Reshaping a nanobody against the bacterial toxin MazF

The surface this nanobody covered on the bacterial toxin MazF was built mostly from strands and loops, with a hydrophobic patch bordered by polar and charged side chains. CDR3 supplied most of the contacts, joined by CDR1, CDR2 and part of the framework. Every structure and every change in binding described here was computed, not measured.

The target sequence: MTTYSFGDIVLIGFPHTSQSEMAKRPALVIYDSADNDLLLARITSQRYTSQSDYRIIDWQDAGLILESYIRLGKLATIEKKYVLRLLGRLQKQEQDKVLSILKDIVCGGH

The starting nanobody: QVQLVETGGGLVQAGGSLRLSCAASGRTISNFLMAWFRQAPGTEREFVALIYSGGSTNYADSVKGRFVISRDNDKNMAYLQMNSLKSEDTAIYYCGASKIDVFLRNGRNDEDNYWGQGTQVTVSS

Predicted complex (target, then binder):
């Protein structure tokens, strides 16, 4: 599959990176651009409580086995070829909450 | 290529203490997320505690204040100090290790998540 949707949870890998050999990172898909890139937000099991962090409620549907957090202040653009696999998907209710936080980040401050 | 072996399980009276050890081999775990999960018969595997490579920790509500997770990266070890044990803590305890900052529900063993074979903890009243 070469197209992703907002709310998809993916595993990103960087083969041959010198520092973090098989560095893999789970991420939330924010946007699938037409130029073969994805805009992603980092996911971690580490607890974060800032206004730009979202605690995943239904983490099993996201493909995880414990409470995890989306770091919406940690966005990155990554080429689709670095997607290793689809892990899961946020439920619609959680997608709506994530969109609200993203709106606040972009529109609510300076 | 990480092998995890748990030790330190056993029978203990309620109110007692026990310390579990998780020895890793094959690869250093200094950059790994380490965790303990537990499973009683007829239940799903339950999160207990985790510790990040940087040392920050998180606990299930049911064990918070009683259990302490720790790690010794020089010895390639993780530990779970269990105090004030209750009969509800009876379970097989599994050590887990992850390079990817999460544990995957459908992760591939030997690639994304690594698990030990478990050690039995039995808390008698």

Residues are numbered sequentially along each chain, without an antibody numbering scheme. Each variant carried a single change to the nanobody and was compared with the parent sequence, the best design up to that point.

1. The model output for V102→F, in CDR3, was impaired binding to the target. Valine had rested against the target's P26, T44 and L64, whereas with phenylalanine the model could not place the nanobody reliably. The ring was probably too large for that space, and valine stayed.

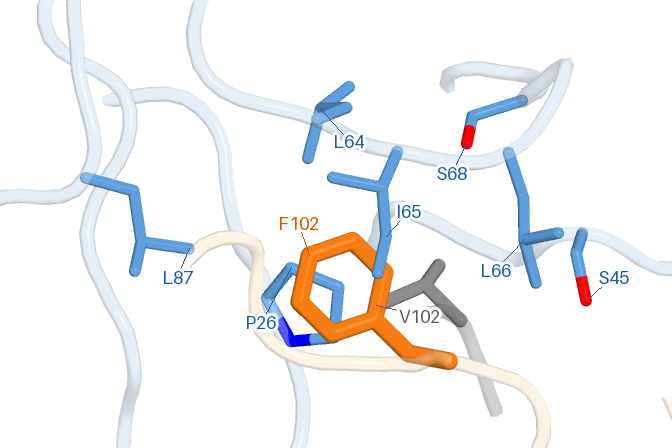
V102→F near target P26, L64 and I65, with the old side chain in gray, the new one in orange and target residues in blue. Dashes in these pictures mark polar contacts in a single prediction; the text counts only contacts that most of the models share.

2. The L104→I variant, also in CDR3, was predicted to bind about as strongly as the parent sequence. Isoleucine preserved leucine's contact with target L87 and reached L11 too. Elsewhere, binder K99 gained a salt bridge to target E21, while binder D101 lost its hydrogen bond to target T44. These shifts may have cancelled, and leucine was kept.

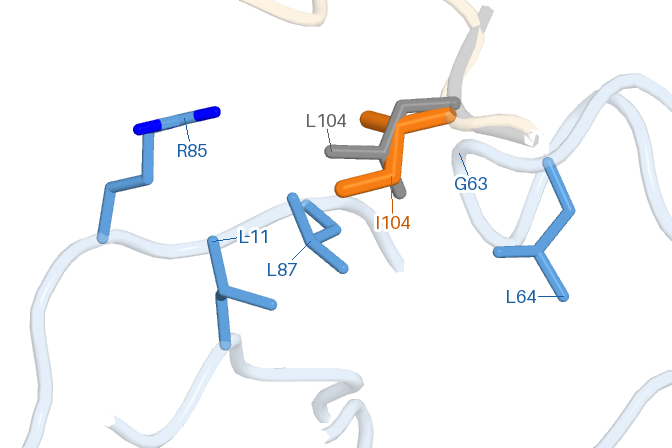
L104→I beside target L11, L64 and L87.

3. When F103→D was introduced into CDR3, predicted binding declined. Phenylalanine had lain against target I65, and their backbones shared a hydrogen bond. Aspartate gave no dependable model of the complex, plausibly because a small charged group makes a poor partner for a hydrophobic side chain. The change was dropped.

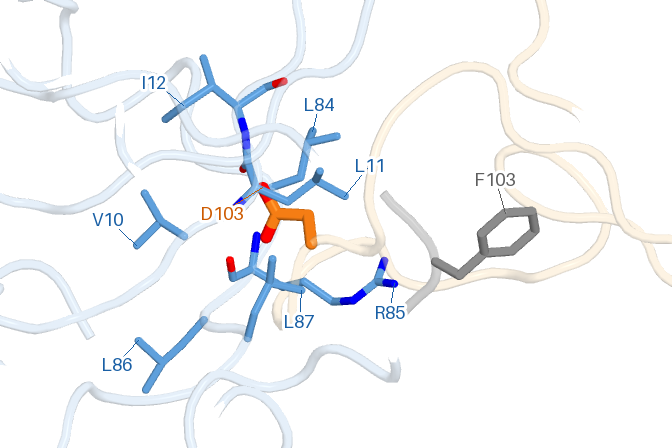
F103→D, with the variant laid onto the earlier design's pose, near target L11, R85 and L87.

4. For G107→N, in CDR3, the model output was greatly improved binding. Both residues only grazed target R85, so direct contact did not explain it. Elsewhere, binder K99 paired with target E21, and binder D101 and F103 settled against target T44 and L66, respectively, although binder D112 lost its salt bridge to R85. Asparagine, being less flexible than glycine, may have steadied the loop. This variant became the parent sequence.

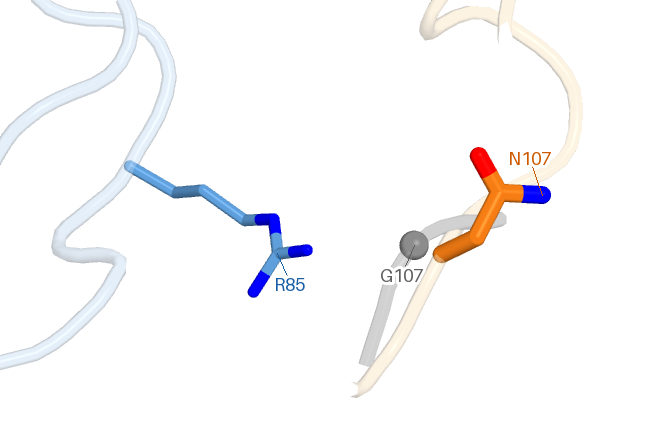
G107→N with target R85.

5. The N106→T variant appeared, in the model, to bind less strongly than the parent sequence. This CDR3 asparagine had made a hydrogen bond to target R85 involving the backbone. Threonine held no lasting contact, and binder R108 also came away from R85. Branching close to the backbone may have disfavored the loop's shape, and asparagine remained.

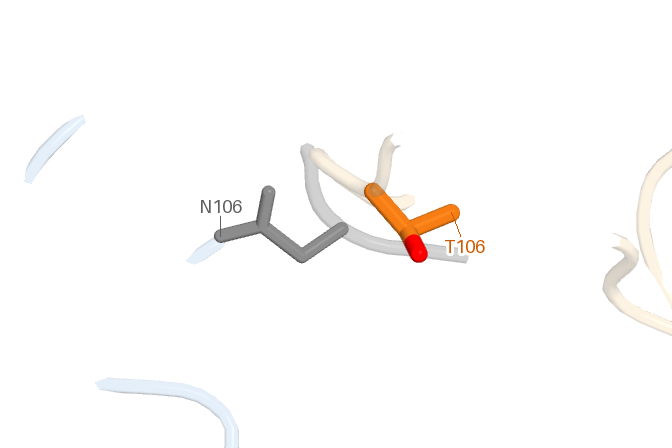
N106→T, with no target residue near enough to draw.

6. With T57→R in CDR2, predicted binding held steady. Neither residue made a persistent contact with the target, so the added charge apparently had nothing to act on. The parent sequence was retained.

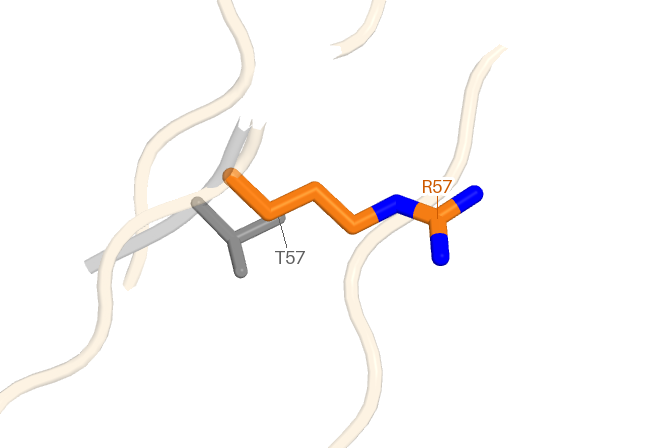
T57→R, with no target residue within drawing distance.

7. The model output for V102→I was severely impaired binding. In this parent, valine sat among the target's P26, I43, T44 and L64. Isoleucine is only one carbon larger, yet it left the nanobody without a trustworthy placement. Taken with the phenylalanine result, this suggested a pocket with little spare room, and valine stayed.

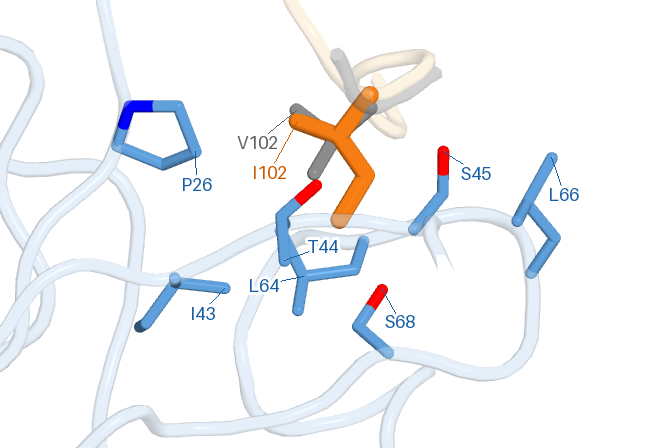
V102→I among target P26, I43, T44 and L64.

8. The E111→D variant, in CDR3, was expected to bind about as well as the parent sequence. The shorter acid maintained the salt bridge to target R85 but gave up glutamate's contact with target L11. Charge therefore seemed to matter more here than reach. The change was not carried forward.

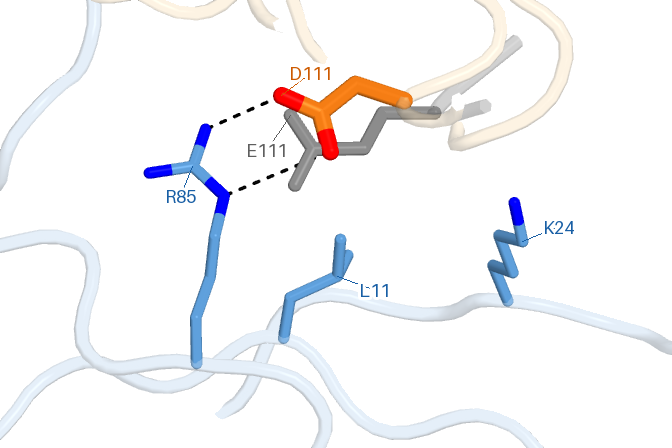
E111→D near target L11, K24 and R85.

9. When D101→L was introduced into CDR3, modelled binding declined. Aspartate had lain against target T44 and hydrogen-bonded with S45. Leucine kept only the backbone-to-backbone bond with S45, and binder F103 slipped off target L66. This polar stretch apparently suited a side chain able to accept hydrogen bonds, so aspartate was kept.

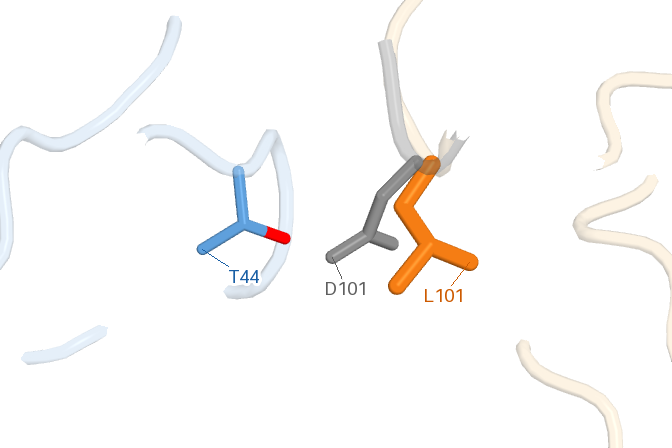
D101→L beside target T44.

10. For L50→Y, in CDR2, the model reported impaired binding. Tyrosine still touched target L66, as leucine had, and added a hydrogen bond to the backbone of target S45. However, binder F37 lost L66, and binder N106 and D110 lost their hydrogen bonds to target R85 and K24, respectively. Fitting in the ring may have shifted the wider interface, and the variant was set aside.

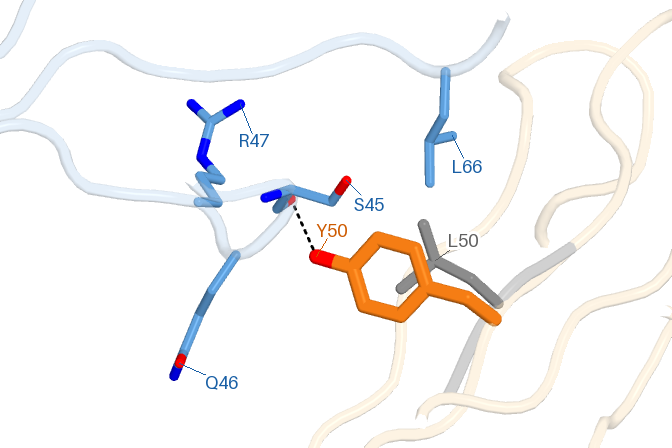
L50→Y near target S45, Q46, R47 and L66.

11. The D112→E variant, in CDR3, was predicted to bind more strongly than the parent sequence. Aspartate had formed a salt bridge with target K24, whereas the longer glutamate scarcely reached that lysine. The contacts thus offered no explanation for the gain. E112 joined N107 in the new parent sequence.

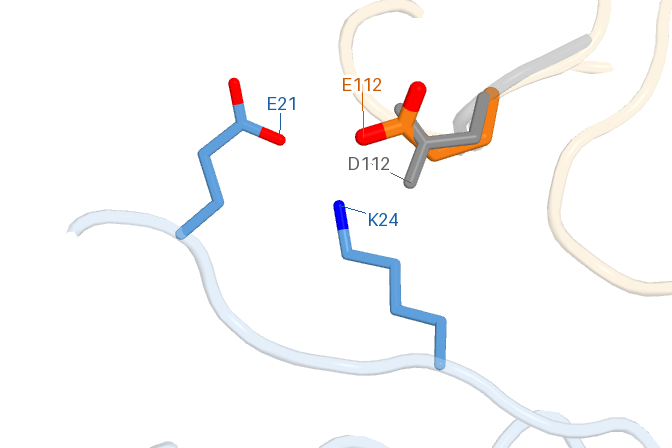
D112→E with target E21 and K24.

12. When L104→I was introduced into this newer parent, predicted binding declined. Both side chains touched target L87. Binder E112 gained a contact with target L11, but binder E111 lost both L11 and its salt bridge to target R85. A change that had been neutral earlier now carried a cost, perhaps through that lost bridge, and leucine stayed.

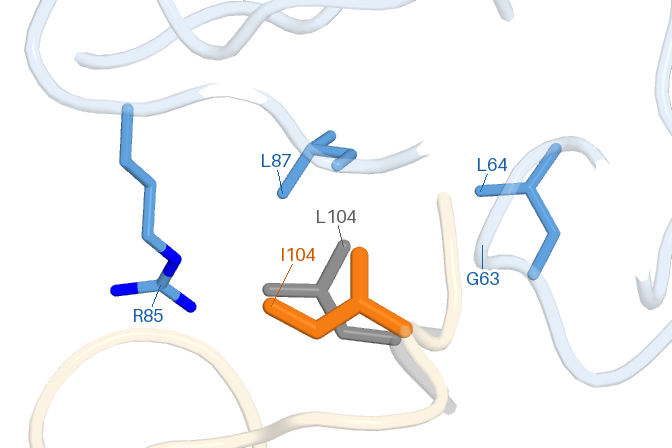
L104→I near target G63, L64, R85 and L87.

13. The model output for L104→F was sharply impaired binding. Phenylalanine touched target L64 as well as L87, and binder I100 reached target L11. But binder V102 lost L64, and binder R105 pulled away from target Q60 and G63. The ring seemed to win its extra contact by displacing its neighbors, and the change was discarded.

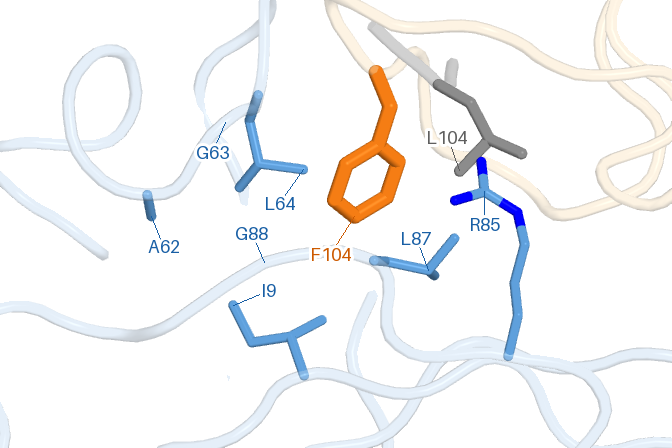
L104→F among target I9, G63, L64 and L87.

14. The Y52→G variant, in CDR2, appeared in the model to bind more strongly than the parent sequence. Tyrosine had lain against target S45 and Q46 and hydrogen-bonded to their backbone, while glycine merely brushed Q46. In exchange, binder S56 gained a hydrogen bond to Q46, and binder L50 moved from target L66 to S45. Binder D101 traded a hydrogen bond with S45 for one with target T44. Removing the ring may have let the neighbors fit this loop better, and G52 entered the parent sequence.

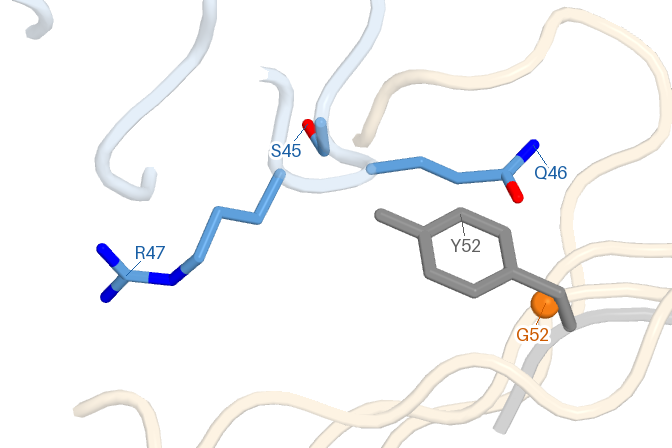
Y52→G beside target S45, Q46 and R47.

15. When the reversion N107→G was introduced, computed binding declined. Again, either residue only skimmed target R85. Binder L50 regained target L66 and binder E112 touched target K24, but binder N106 lost its hydrogen bond to R85, and binder R108 approached the similarly charged K24. This supported the idea that asparagine organized the loop, and it was retained.

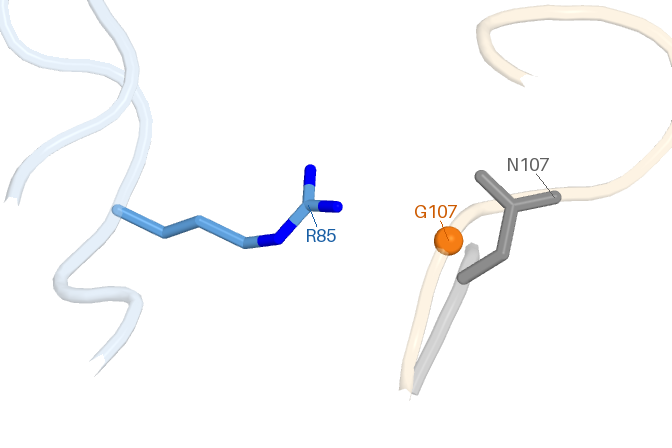
N107→G with target R85.

16. For V102→M, the model output was heavily impaired binding. Methionine kept valine's contacts with target P26, I43 and L64 but lost T44, while binder I100 picked up target L11. Even a flexible side chain seemed unable to fit well once it outgrew valine, and the parent sequence stood.

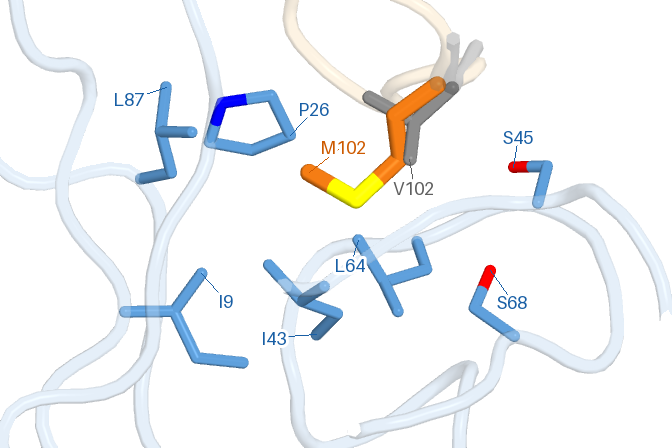
V102→M among target P26, I43, S45 and L64.

17. The G52→L variant was predicted to bind less strongly than the parent sequence. Leucine pressed against target Q46, which glycine had hardly touched. Binder D101 recovered its hydrogen bond with target S45, but the contacts that binder L50, S56 and D101 had gained with glycine all disappeared. Like tyrosine, leucine probably obstructed its neighbors, so glycine stayed.

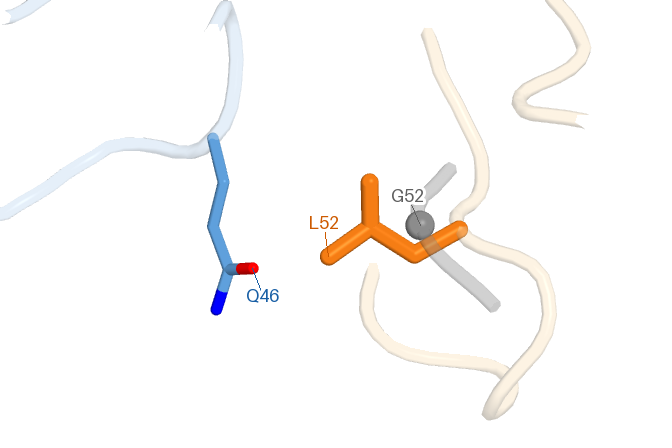
G52→L beside target Q46.

18. When R108→Q was introduced into CDR3, modelled binding declined. Arginine had lain against target R85 despite their like charges, and glutamine found no stable contact. Binder D110 gained a salt bridge to R85, but binder N106 lost its hydrogen bond there. Arginines can stack against one another, which may have outweighed the repulsion, and R108 was kept.

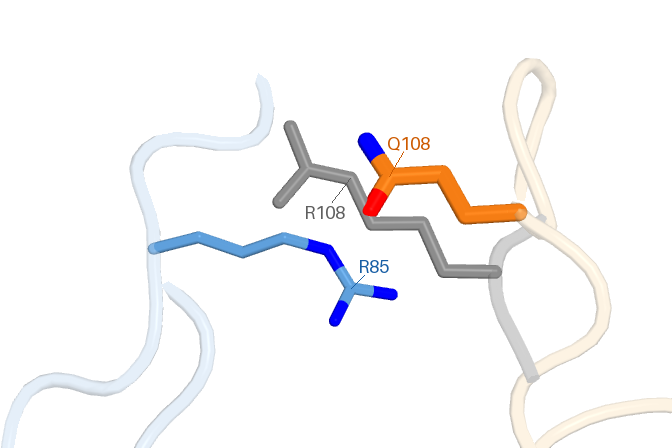
R108→Q with target R85.

The best design overall combined Y52→G, G107→N and D112→E. It was predicted to bind far better than the starting nanobody, and its interface was modelled with confidence.

The final sequence: QVQLVETGGGLVQAGGSLRLSCAASGRTISNFLMAWFRQAPGTEREFVALIGSGGSTNYADSVKGRFVISRDNDKNMAYLQMNSLKSEDTAIYYCGASKIDVFLRNNRNDEENYWGQGTQVTVSS

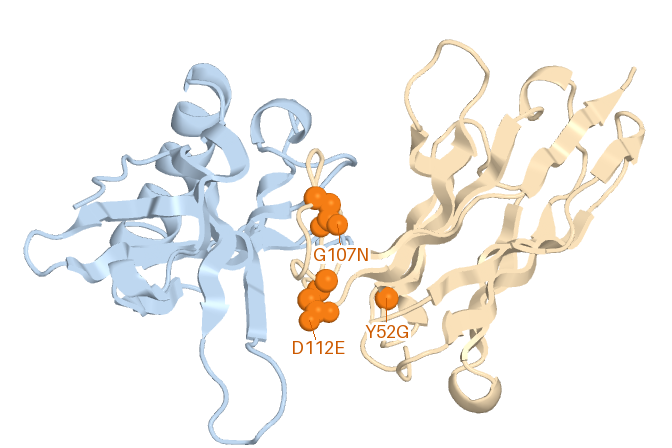
The whole final complex, with MazF in pale blue, the nanobody in pale orange and the positions that differ from the start as orange spheres.

So what did this surface want from a binder? The predictions favored a closely fitted CDR3 core: a small valine at 102 among target P26, I43, T44 and L64, phenylalanine at 103 against target I65 and L66, and leucine at 104 against target L87. Beside these, aspartate at 101 met target R42 and the polar stretch from T44 to Q46. Binder R105 lay along target G63 to I65, and framework F37, F47 and W115 covered I65 and L66, although none of these was varied.

Around target R85, the predictions favored asparagines at binder 106 and 107, arginine at 108 and either acid at 111. They also preferred glutamate at 112, for unclear reasons, and glycine at 52, which apparently left room for the target's S45–Q46 loop. They disfavored extra bulk at binder 50, 52, 102 and 104, aspartate in place of the ring at 103, and a hydrophobic replacement at 101. A new contact at the changed residue was seldom enough when its neighbors lost theirs.